The target is a bacterial RNA 2',3'-cyclic phosphodiesterase from Pseudomonadota.

Target sequence: MKCFIGLPAAPSVINKLVDAQDRALSFDAGARPVPKENFHLTLAFIGEIEPDKARLIAQLLPLTTDFNGKSWLIDNSGLFIRPQVAWVGGSASPEIEHLARESREILDRLHISYDKGRFKPHITILRKSHLAEPVIQHPFEWPILRPRIFESRLNSDGRREYVPL

Starting minibinder sequence: MTDEEKRRRIIRLRRRLARLDPGLTVVEQRDERGELYGVMRFGLVFLDGSRPQGLPDDDQDPATMPEEEVARHARAFLARHAAARRRRAA

Computed backbone of the complex, before any changes:
């Protein structure tokens, strides 16, 4: 099963992320919006993994630090140029970096391989994007929820979904 | 490549990009291992050539890639930005 560890989007930010998407699309009409149910922040990307190992990760993630009441200020935007991914984000968050480190420590302890690419906390809003303008007009707080392990799979309609385990 | 070498490359890139447009720069970033890398920025838009986790591309860091390749990406962005600005003004 294809998995990643991530932070889900709190209900309070969904409409703010949709507003950012709509603003970006107004000058980037060929881009593809991320469905609102798919908004997330990846902490560690794993890829293909045995279901038993995914369940072990799910059992250990509740032991990560609980930052209830903390948030990350979303005040900037950008493009990952080669994959053509438009995103929103903020300045470094000690809390999110701490959760990413704890996620990698769990994976290391379980001897589970994961993507060694740079940890760049972001929320993807568009794919196939040529983003050329900032999209955050009014900065907003991203509530730091508990990490979950998600399965990335195609549903019966052929659309990508992220299912918490 | 050492941090010192990367910083020297970033300084040269900043000068070159500013000649293309005064709003262009390269900011220094550090990853979770403390490794220095560069990200191009135009005003409030980050133009990140690095490969973050979970994305398929093998990415390029402005601090280590050829300057001409960075300049090519900068020119392509400036063209898109000018077009987007005209669309907004309309």
């Amino acid at each position: 099963m294809k998995c990643f560890i991530g932070l889900p989007a709190a209900p309070s930010v969904i409409n703010k992320l949709v507003d950012a998407q709509d603003r970006a699309l107004s000058f980037d009409a060929g881009a593809r919006p991320v469905p609102k149910e798919n908004f997330h922040l990846t902490l560690a990307f794993i890829g293909e993994i045995e279901p038993d190992k995914a369940r072990l990760i799910a059992q250990l993630l509740p032991l990560t630090t609980d930052f209830n009441g903390k948030s990350w200020l979303i005040d900037n935007s950008g493009l990952f140029i080669r994959p053509q991914v438009a995103w929103v984000g903020g300045s470094a968050s000690p809390e999110i970096e701490h959760l990413a480190r704890e996620s990698r420590e769990i994976l290391d302890r379980l001897h589970i391989s994961y993507d060694k690419g740079r940890f760049k906390p972001h929320i993807t809003i568009l794919r196939k994007s040529h983003l050329a303008e900032p999209v955050i007009q009014h900065p907003f707080e991203w509530p730091i929820l508990r990490p979950r392990i998600f399965e990335s799979r195609l549903n019966s309609d052929g659309r990508r979904e992220y299912v918490p385990l | 490549m050492t941090d010192e070498e990367k910083r020297r490359r970033i300084i040269r890139l900043r000068r070159r990009l500013a000649r293309l447009d005064p709003g262009l720069t390269v900011v220094e970033q550090r990853d979770e291992r403390g490794e220095l890398y560069g990200v191009m920025r135009f005003g409030l838009v980050f133009l990140d050539g690095s490969r973050p986790q979970g994305l398929p591309d093998d990415d390029q860091d402005p601090a280590t890639m050829p300057e001409e390749e960075v300049a090519r990406h900068a020119r392509a962005f400036l063209a898109r930005h000018a077009a987007a600005r005209r669309r907004r003004a309309a």

Every structure and binding outcome described here comes from computational prediction, and none has been measured.

Per the model, L47Y probably lowers affinity for the target sharply. In the starting design, our template, L47 lies in the binder's third strand and rests against target I81. With tyrosine there, the complex can no longer be modelled with confidence. There are no new contacts to inspect, but the larger, more polar ring may be a poor fit where leucine sits.

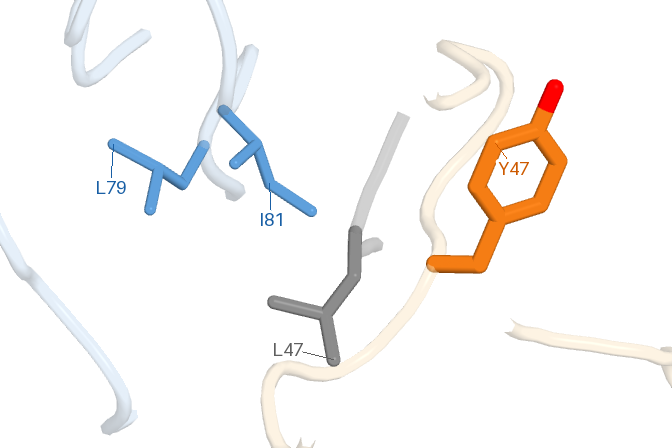
L47Y beside target L79 and I81, with the old side chain gray, the new one orange and target residues blue. Here and below, any dashes link polar atoms that lie close in one sampled model; the text goes by what most predictions agree on, which may be fewer bonds.

The G49W mutant should bind the target more avidly than the template. Glycine, in the loop just past the third strand, only grazes target I81, whereas tryptophan packs against it. Binder P56 also gains contact with target P83. The indole ring plausibly covers hydrophobic surface that glycine leaves bare. G49W joins the template.

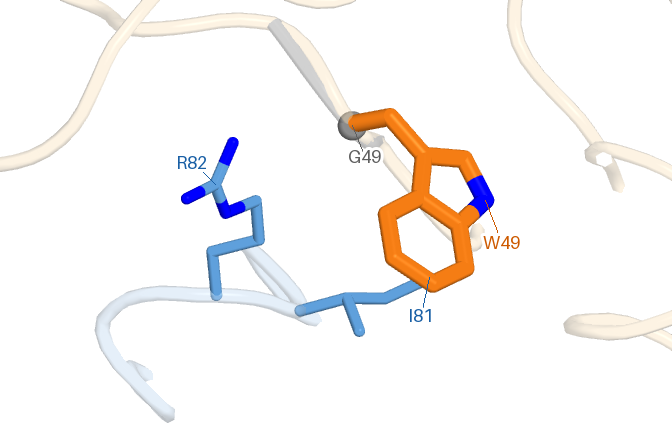
G49W with target I81 and R82.

Against the target, the Q53A form is predicted to perform worse than this new template. The binder's loop residue Q53 hydrogen-bonds to the backbone of target F45, G117 and R118. Alanine still touches target D115 and G117 but makes none of those bonds, and binder Q29 loses its hydrogen bond to target K120. A methyl group seems to offer too little in exchange.

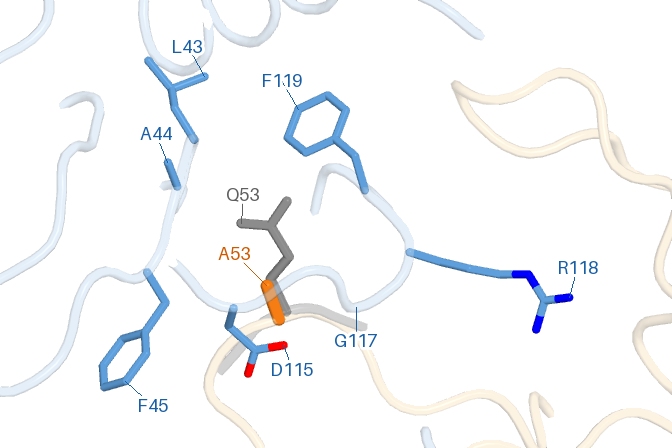
Q53A among target F45, D115, G117 and R118.

D31W probably cuts affinity severely, according to the model. D31, in the binder's first strand, lies against target R118 and forms a salt bridge with it. Tryptophan has no charge to offer and leans on target K120 instead. Next door, binder E32 loses its hold on target F119, and the Q29 hydrogen bond goes too, so the disruption reaches beyond the ion pair.

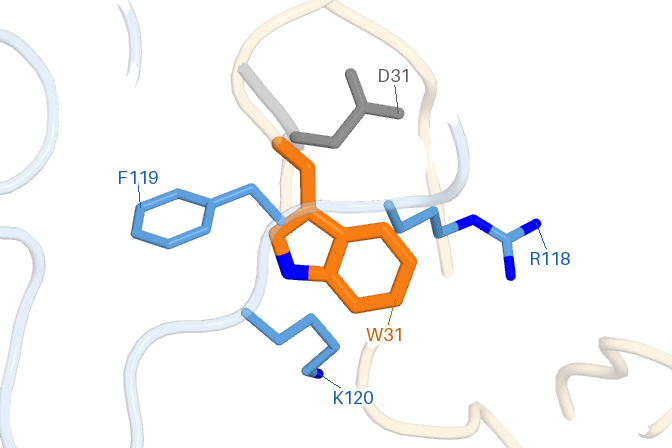
D31W near target R118, F119 and K120.

The D31E mutant should bind far less avidly than the template. Glutamate keeps the negative charge that pairs with target R118, yet the prediction yields no reliable binding arrangement. Charge alone is evidently not enough. Taken with D31W, this suggests that aspartate's short side chain matters, although the contacts cannot show why.

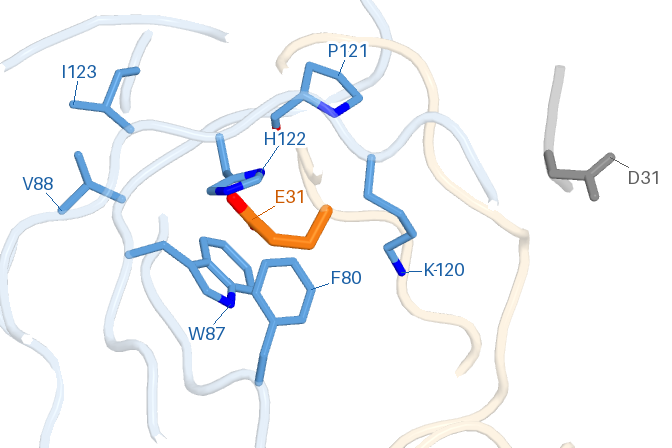
D31E laid onto the template's pose, with target residues including F80, W87, K120 and H122.

The Q53L form is expected to perform on a par with the template. Like alanine, leucine gives up glutamine's hydrogen bonds while staying against target D115 and G117. The surrounding loop shifts: binder P52 meets target P83, while binder L55 and P56 lose their contacts with target F80 and P83. The glutamine's bonds therefore look dispensable, perhaps because leucine's bulk compensates. The template keeps Q53.

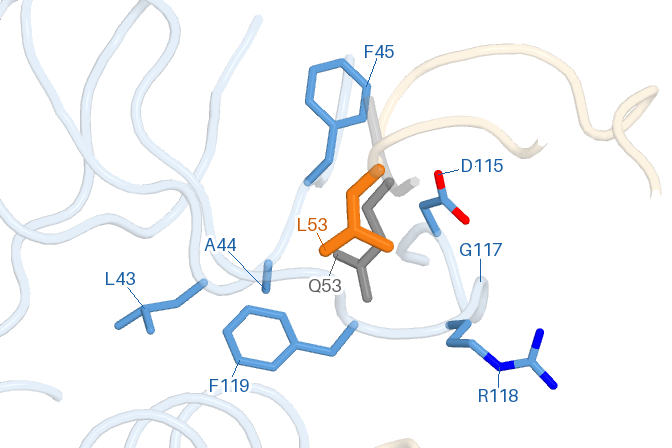
Q53L among target F45, D115, G117 and R118.

Per the model, D48T probably weakens binding. D48, in the binder's third strand, makes backbone hydrogen bonds with target L79 and I81, touches target F80 and forms a salt bridge with target K120. Threonine preserves all but the salt bridge, and binder Q29, L55 and P56 also lose contacts. The missing charge may contribute, as may threonine's branched shape.

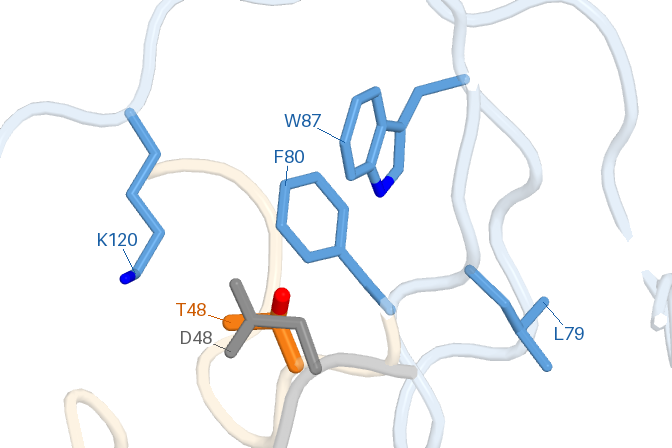
D48T with target L79, F80, W87 and K120.

The E32M mutant should bind more tightly than the template. In a binder loop, E32 touches target F119 and hydrogen-bonds to its backbone. Methionine stays against F119 and also reaches A100 and R101 on a target helix, with its own backbone bonding to R101. A flexible, nonpolar chain plausibly suits this surface of ring, methyl group and arginine stem. Elsewhere, binder Q53 gains a hydrogen bond to target R104, and binder H81 gains one to the backbone of target A132. E32M is carried forward alongside G49W.

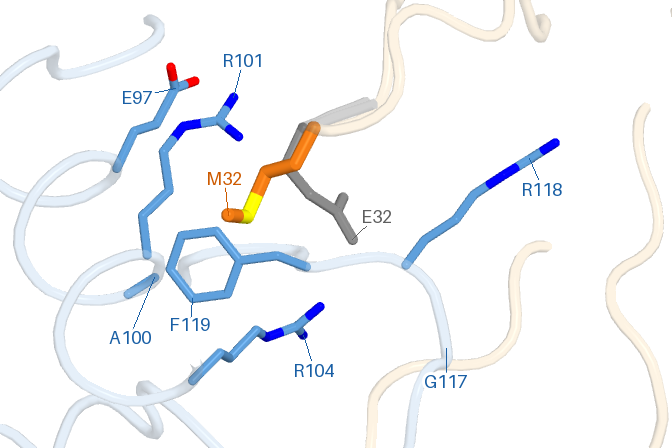
E32M with target E97, A100, R101, R104 and F119.

Against the target, the D48N form is predicted to match the updated template. Asparagine keeps the backbone bonds and the contact with target F80, but loses the K120 salt bridge. Binder E35 and Y37 let go of target R118 and K120, while binder M32, L44 and V45 pick up target E97, P134 and A132. These gains may offset the losses, and asparagine is closer to aspartate in shape than threonine is. D48 stays.

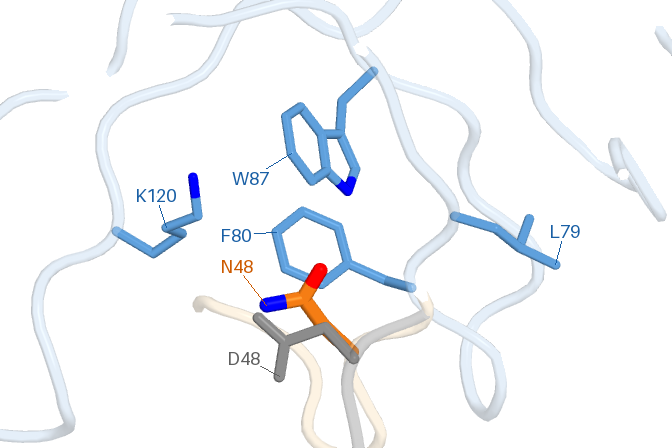
D48N with target L79, F80, W87 and K120.

The model suggests that Q53V lowers affinity. In the current template, glutamine hydrogen-bonds to target R104 and to the backbone of target L43 and F45. Valine trades these bonds for packing alone, against target A44, F45 and D115. Since leucine does without hydrogen bonds at no apparent cost, valine's shorter, branched shape may be the difficulty.

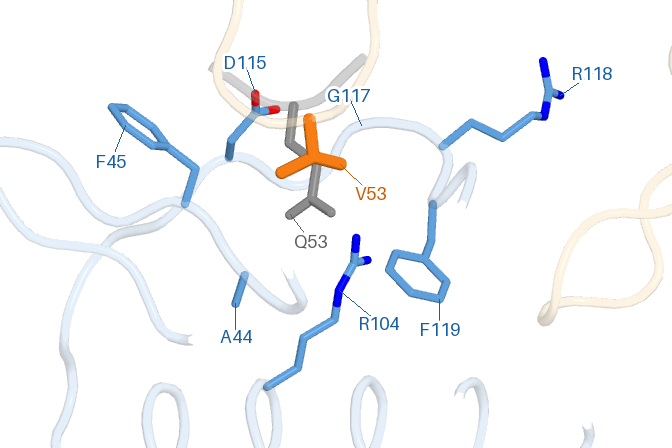
Q53V near target A44, F45, R104 and D115.

The R51T mutant should bind about as well as the template. The binder's loop arginine forms a salt bridge with target D115, whereas threonine only brushes target R82 and P83. Binder Q53 also loses its bonds to the target backbone, while M32, L44 and V45 gain the same contacts as with D48N. This salt bridge appears expendable, but the change brings no advantage and is not kept.

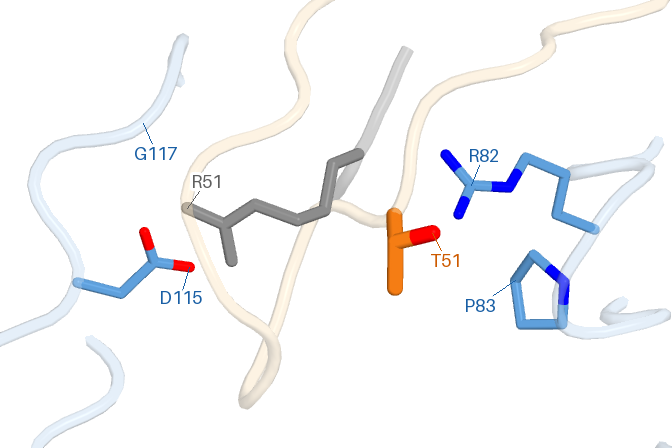
R51T with target R82, P83, D115 and G117.

The H81T form is predicted to perform far worse than the template. From the binder's second helix, H81 hydrogen-bonds to target E133 and to the backbone of target A132. Threonine merely rests on A132, and the distant links from binder E35 and Y37 to target R118 and K120 disappear. Threonine is probably too short to replace histidine's bonds, and it is also less comfortable in a helix.

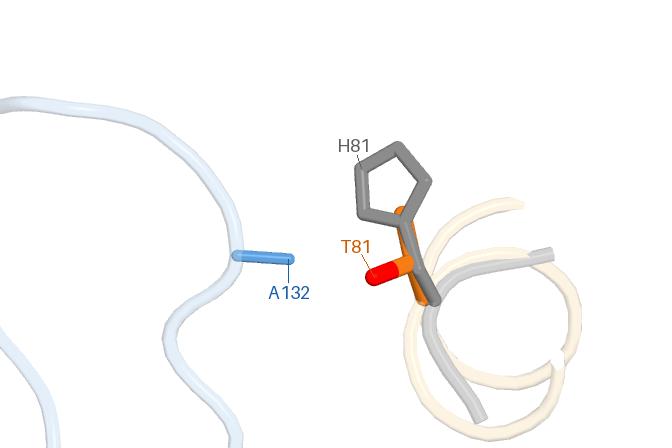
H81T at target A132, with the old binder laid onto the new pose.

Per the model, R80F probably reduces affinity greatly. Binder R80, in the same helix, lies against target H130, and so does the phenylalanine, so that contact does not explain the drop. However, the neighbouring binder H81 loses its bonds to target A132 and E133, and binder L47 comes away from target L79. The rigid ring may disturb how the helix sits.

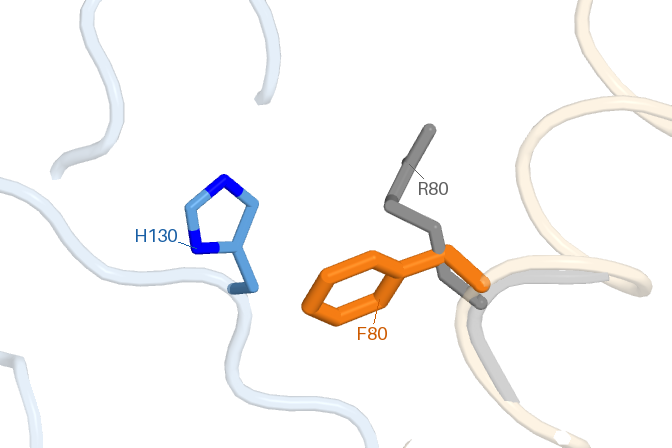
R80F at target H130, with the old binder laid onto the new pose.

The Q60L mutant should bind just about as the template does. Glutamine and leucine both pack against target R82 from this binder loop, suggesting that the amide adds little here. Binder H81 loses its bond to the backbone of target A132, among other small gains and losses, so that bond alone does not seem decisive. The template retains Q60.

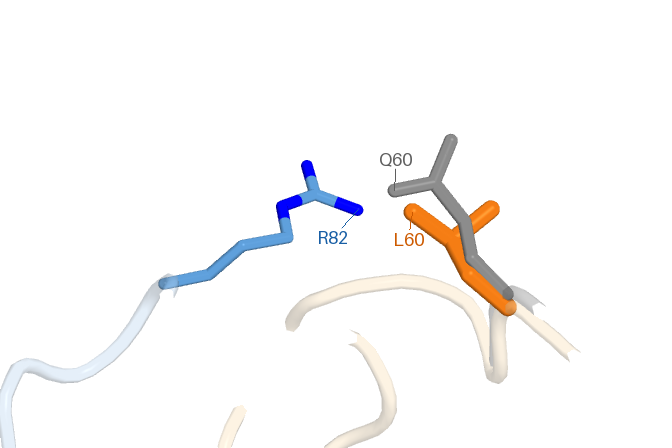
Q60L against target R82.

Against the target, the H81Q form is expected to fall short of the template. Glutamine keeps the hydrogen bond to the backbone of target A132 but not the one to target E133. Binder R85 forms a salt bridge with E133 instead, while binder A84 loses contact with target F27 and E133. The decline is milder than with threonine, consistent with glutamine reproducing part of histidine's role.

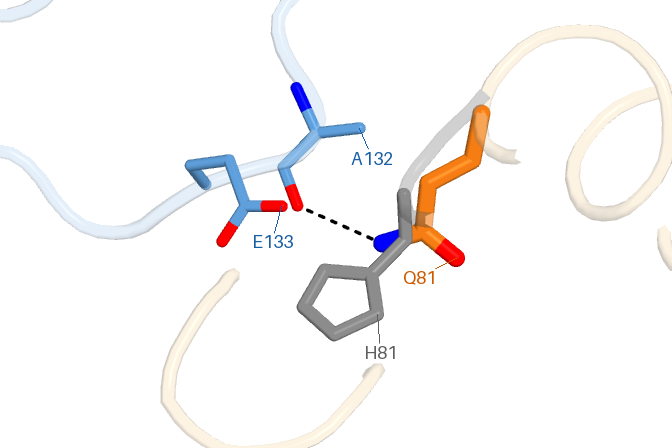
H81Q with target A132 and E133.

Q53P probably boosts affinity, according to the model. Proline abandons glutamine's hydrogen bonds and packs against target T42 and F45. Nearby, the backbone of binder W49 now bonds to target R82, and binder S50 meets target F80, while binder M32 reaches target E97. The gain comes even though binder D31 and E35 lose their salt bridges to target R118. Proline restricts the backbone in a way that alanine, leucine and valine cannot, and may hold the loop in a favorable shape. Q53P enters the template.

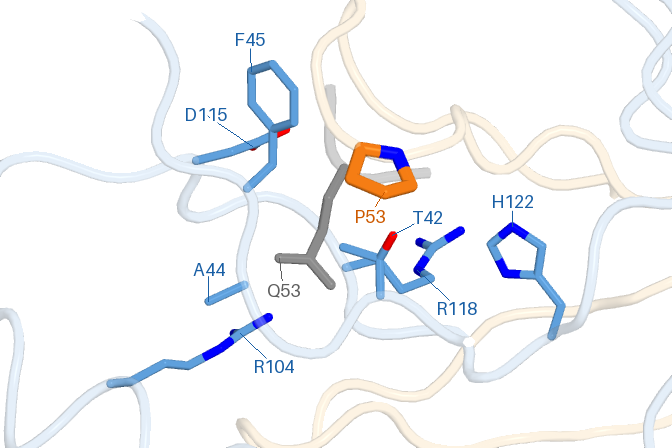
Q53P among target T42, A44, F45, R104 and D115.

The D48N mutant, now made on the proline-containing template, should bind far less avidly than that template. As before, asparagine keeps the backbone bonds and F80 contact but loses the salt bridge to target K120. This time, binder Q29, W49 and S50 also lose hydrogen bonds to target K120, R82 and R118, and the return of the D31 salt bridge does not make up for it. The reshaped loop may depend more on aspartate, showing how a change tolerated in one template can be costly in another. D48 is retained.

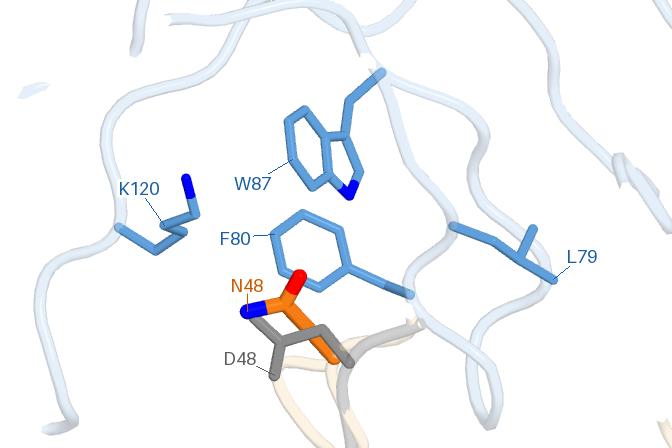
D48N on the proline-containing template, with target L79, F80, W87 and K120.

The best design overall carries E32M+G49W+Q53P. It has a confidently modelled interface and is predicted to bind far better than the starting design.

Final sequence: MTDEEKRRRIIRLRRRLARLDPGLTVVEQRDMRGELYGVMRFGLVFLDWSRPPGLPDDDQDPATMPEEEVARHARAFLARHAAARRRRAA

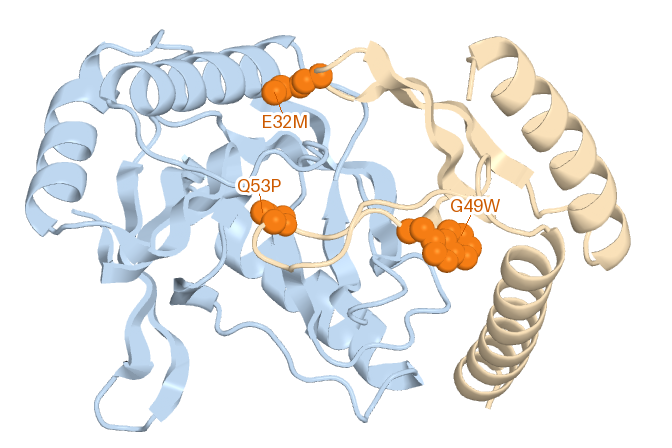
The final complex, with the target pale blue, the binder pale orange and the changed side chains as orange spheres.

The predictions favor a binder that pairs its backbone with target S77, L79 and I81, here through binder residues 44 to 48. Along that strand, binder F46 covers target N76 and W87, leucine suits position 47, and aspartate at 48 meets target K120. Around this core, the model prefers a large aromatic residue at binder position 49 against target I81 and R82, methionine at 32 between target F119 and the helix bearing A100, and proline at 53 against target T42 and F45.

The predictions also favor keeping aspartate at binder position 31 beside target R118, even though their salt bridge is absent from the final model. On the binder's helix, they favor arginine at 80 against target H130 and histidine at 81 bonding to target A132 and E133. Binder positions 51 and 60 look more forgiving, though each is tested with just one replacement, before proline arrives at 53.

The changes to avoid in the binder, by these predictions, are aromatic rings at 31, 47 and 80, a longer acid at 31, alanine or valine at 53, threonine or glutamine at 81, and loss of the charge at 48, especially once P53 is in place.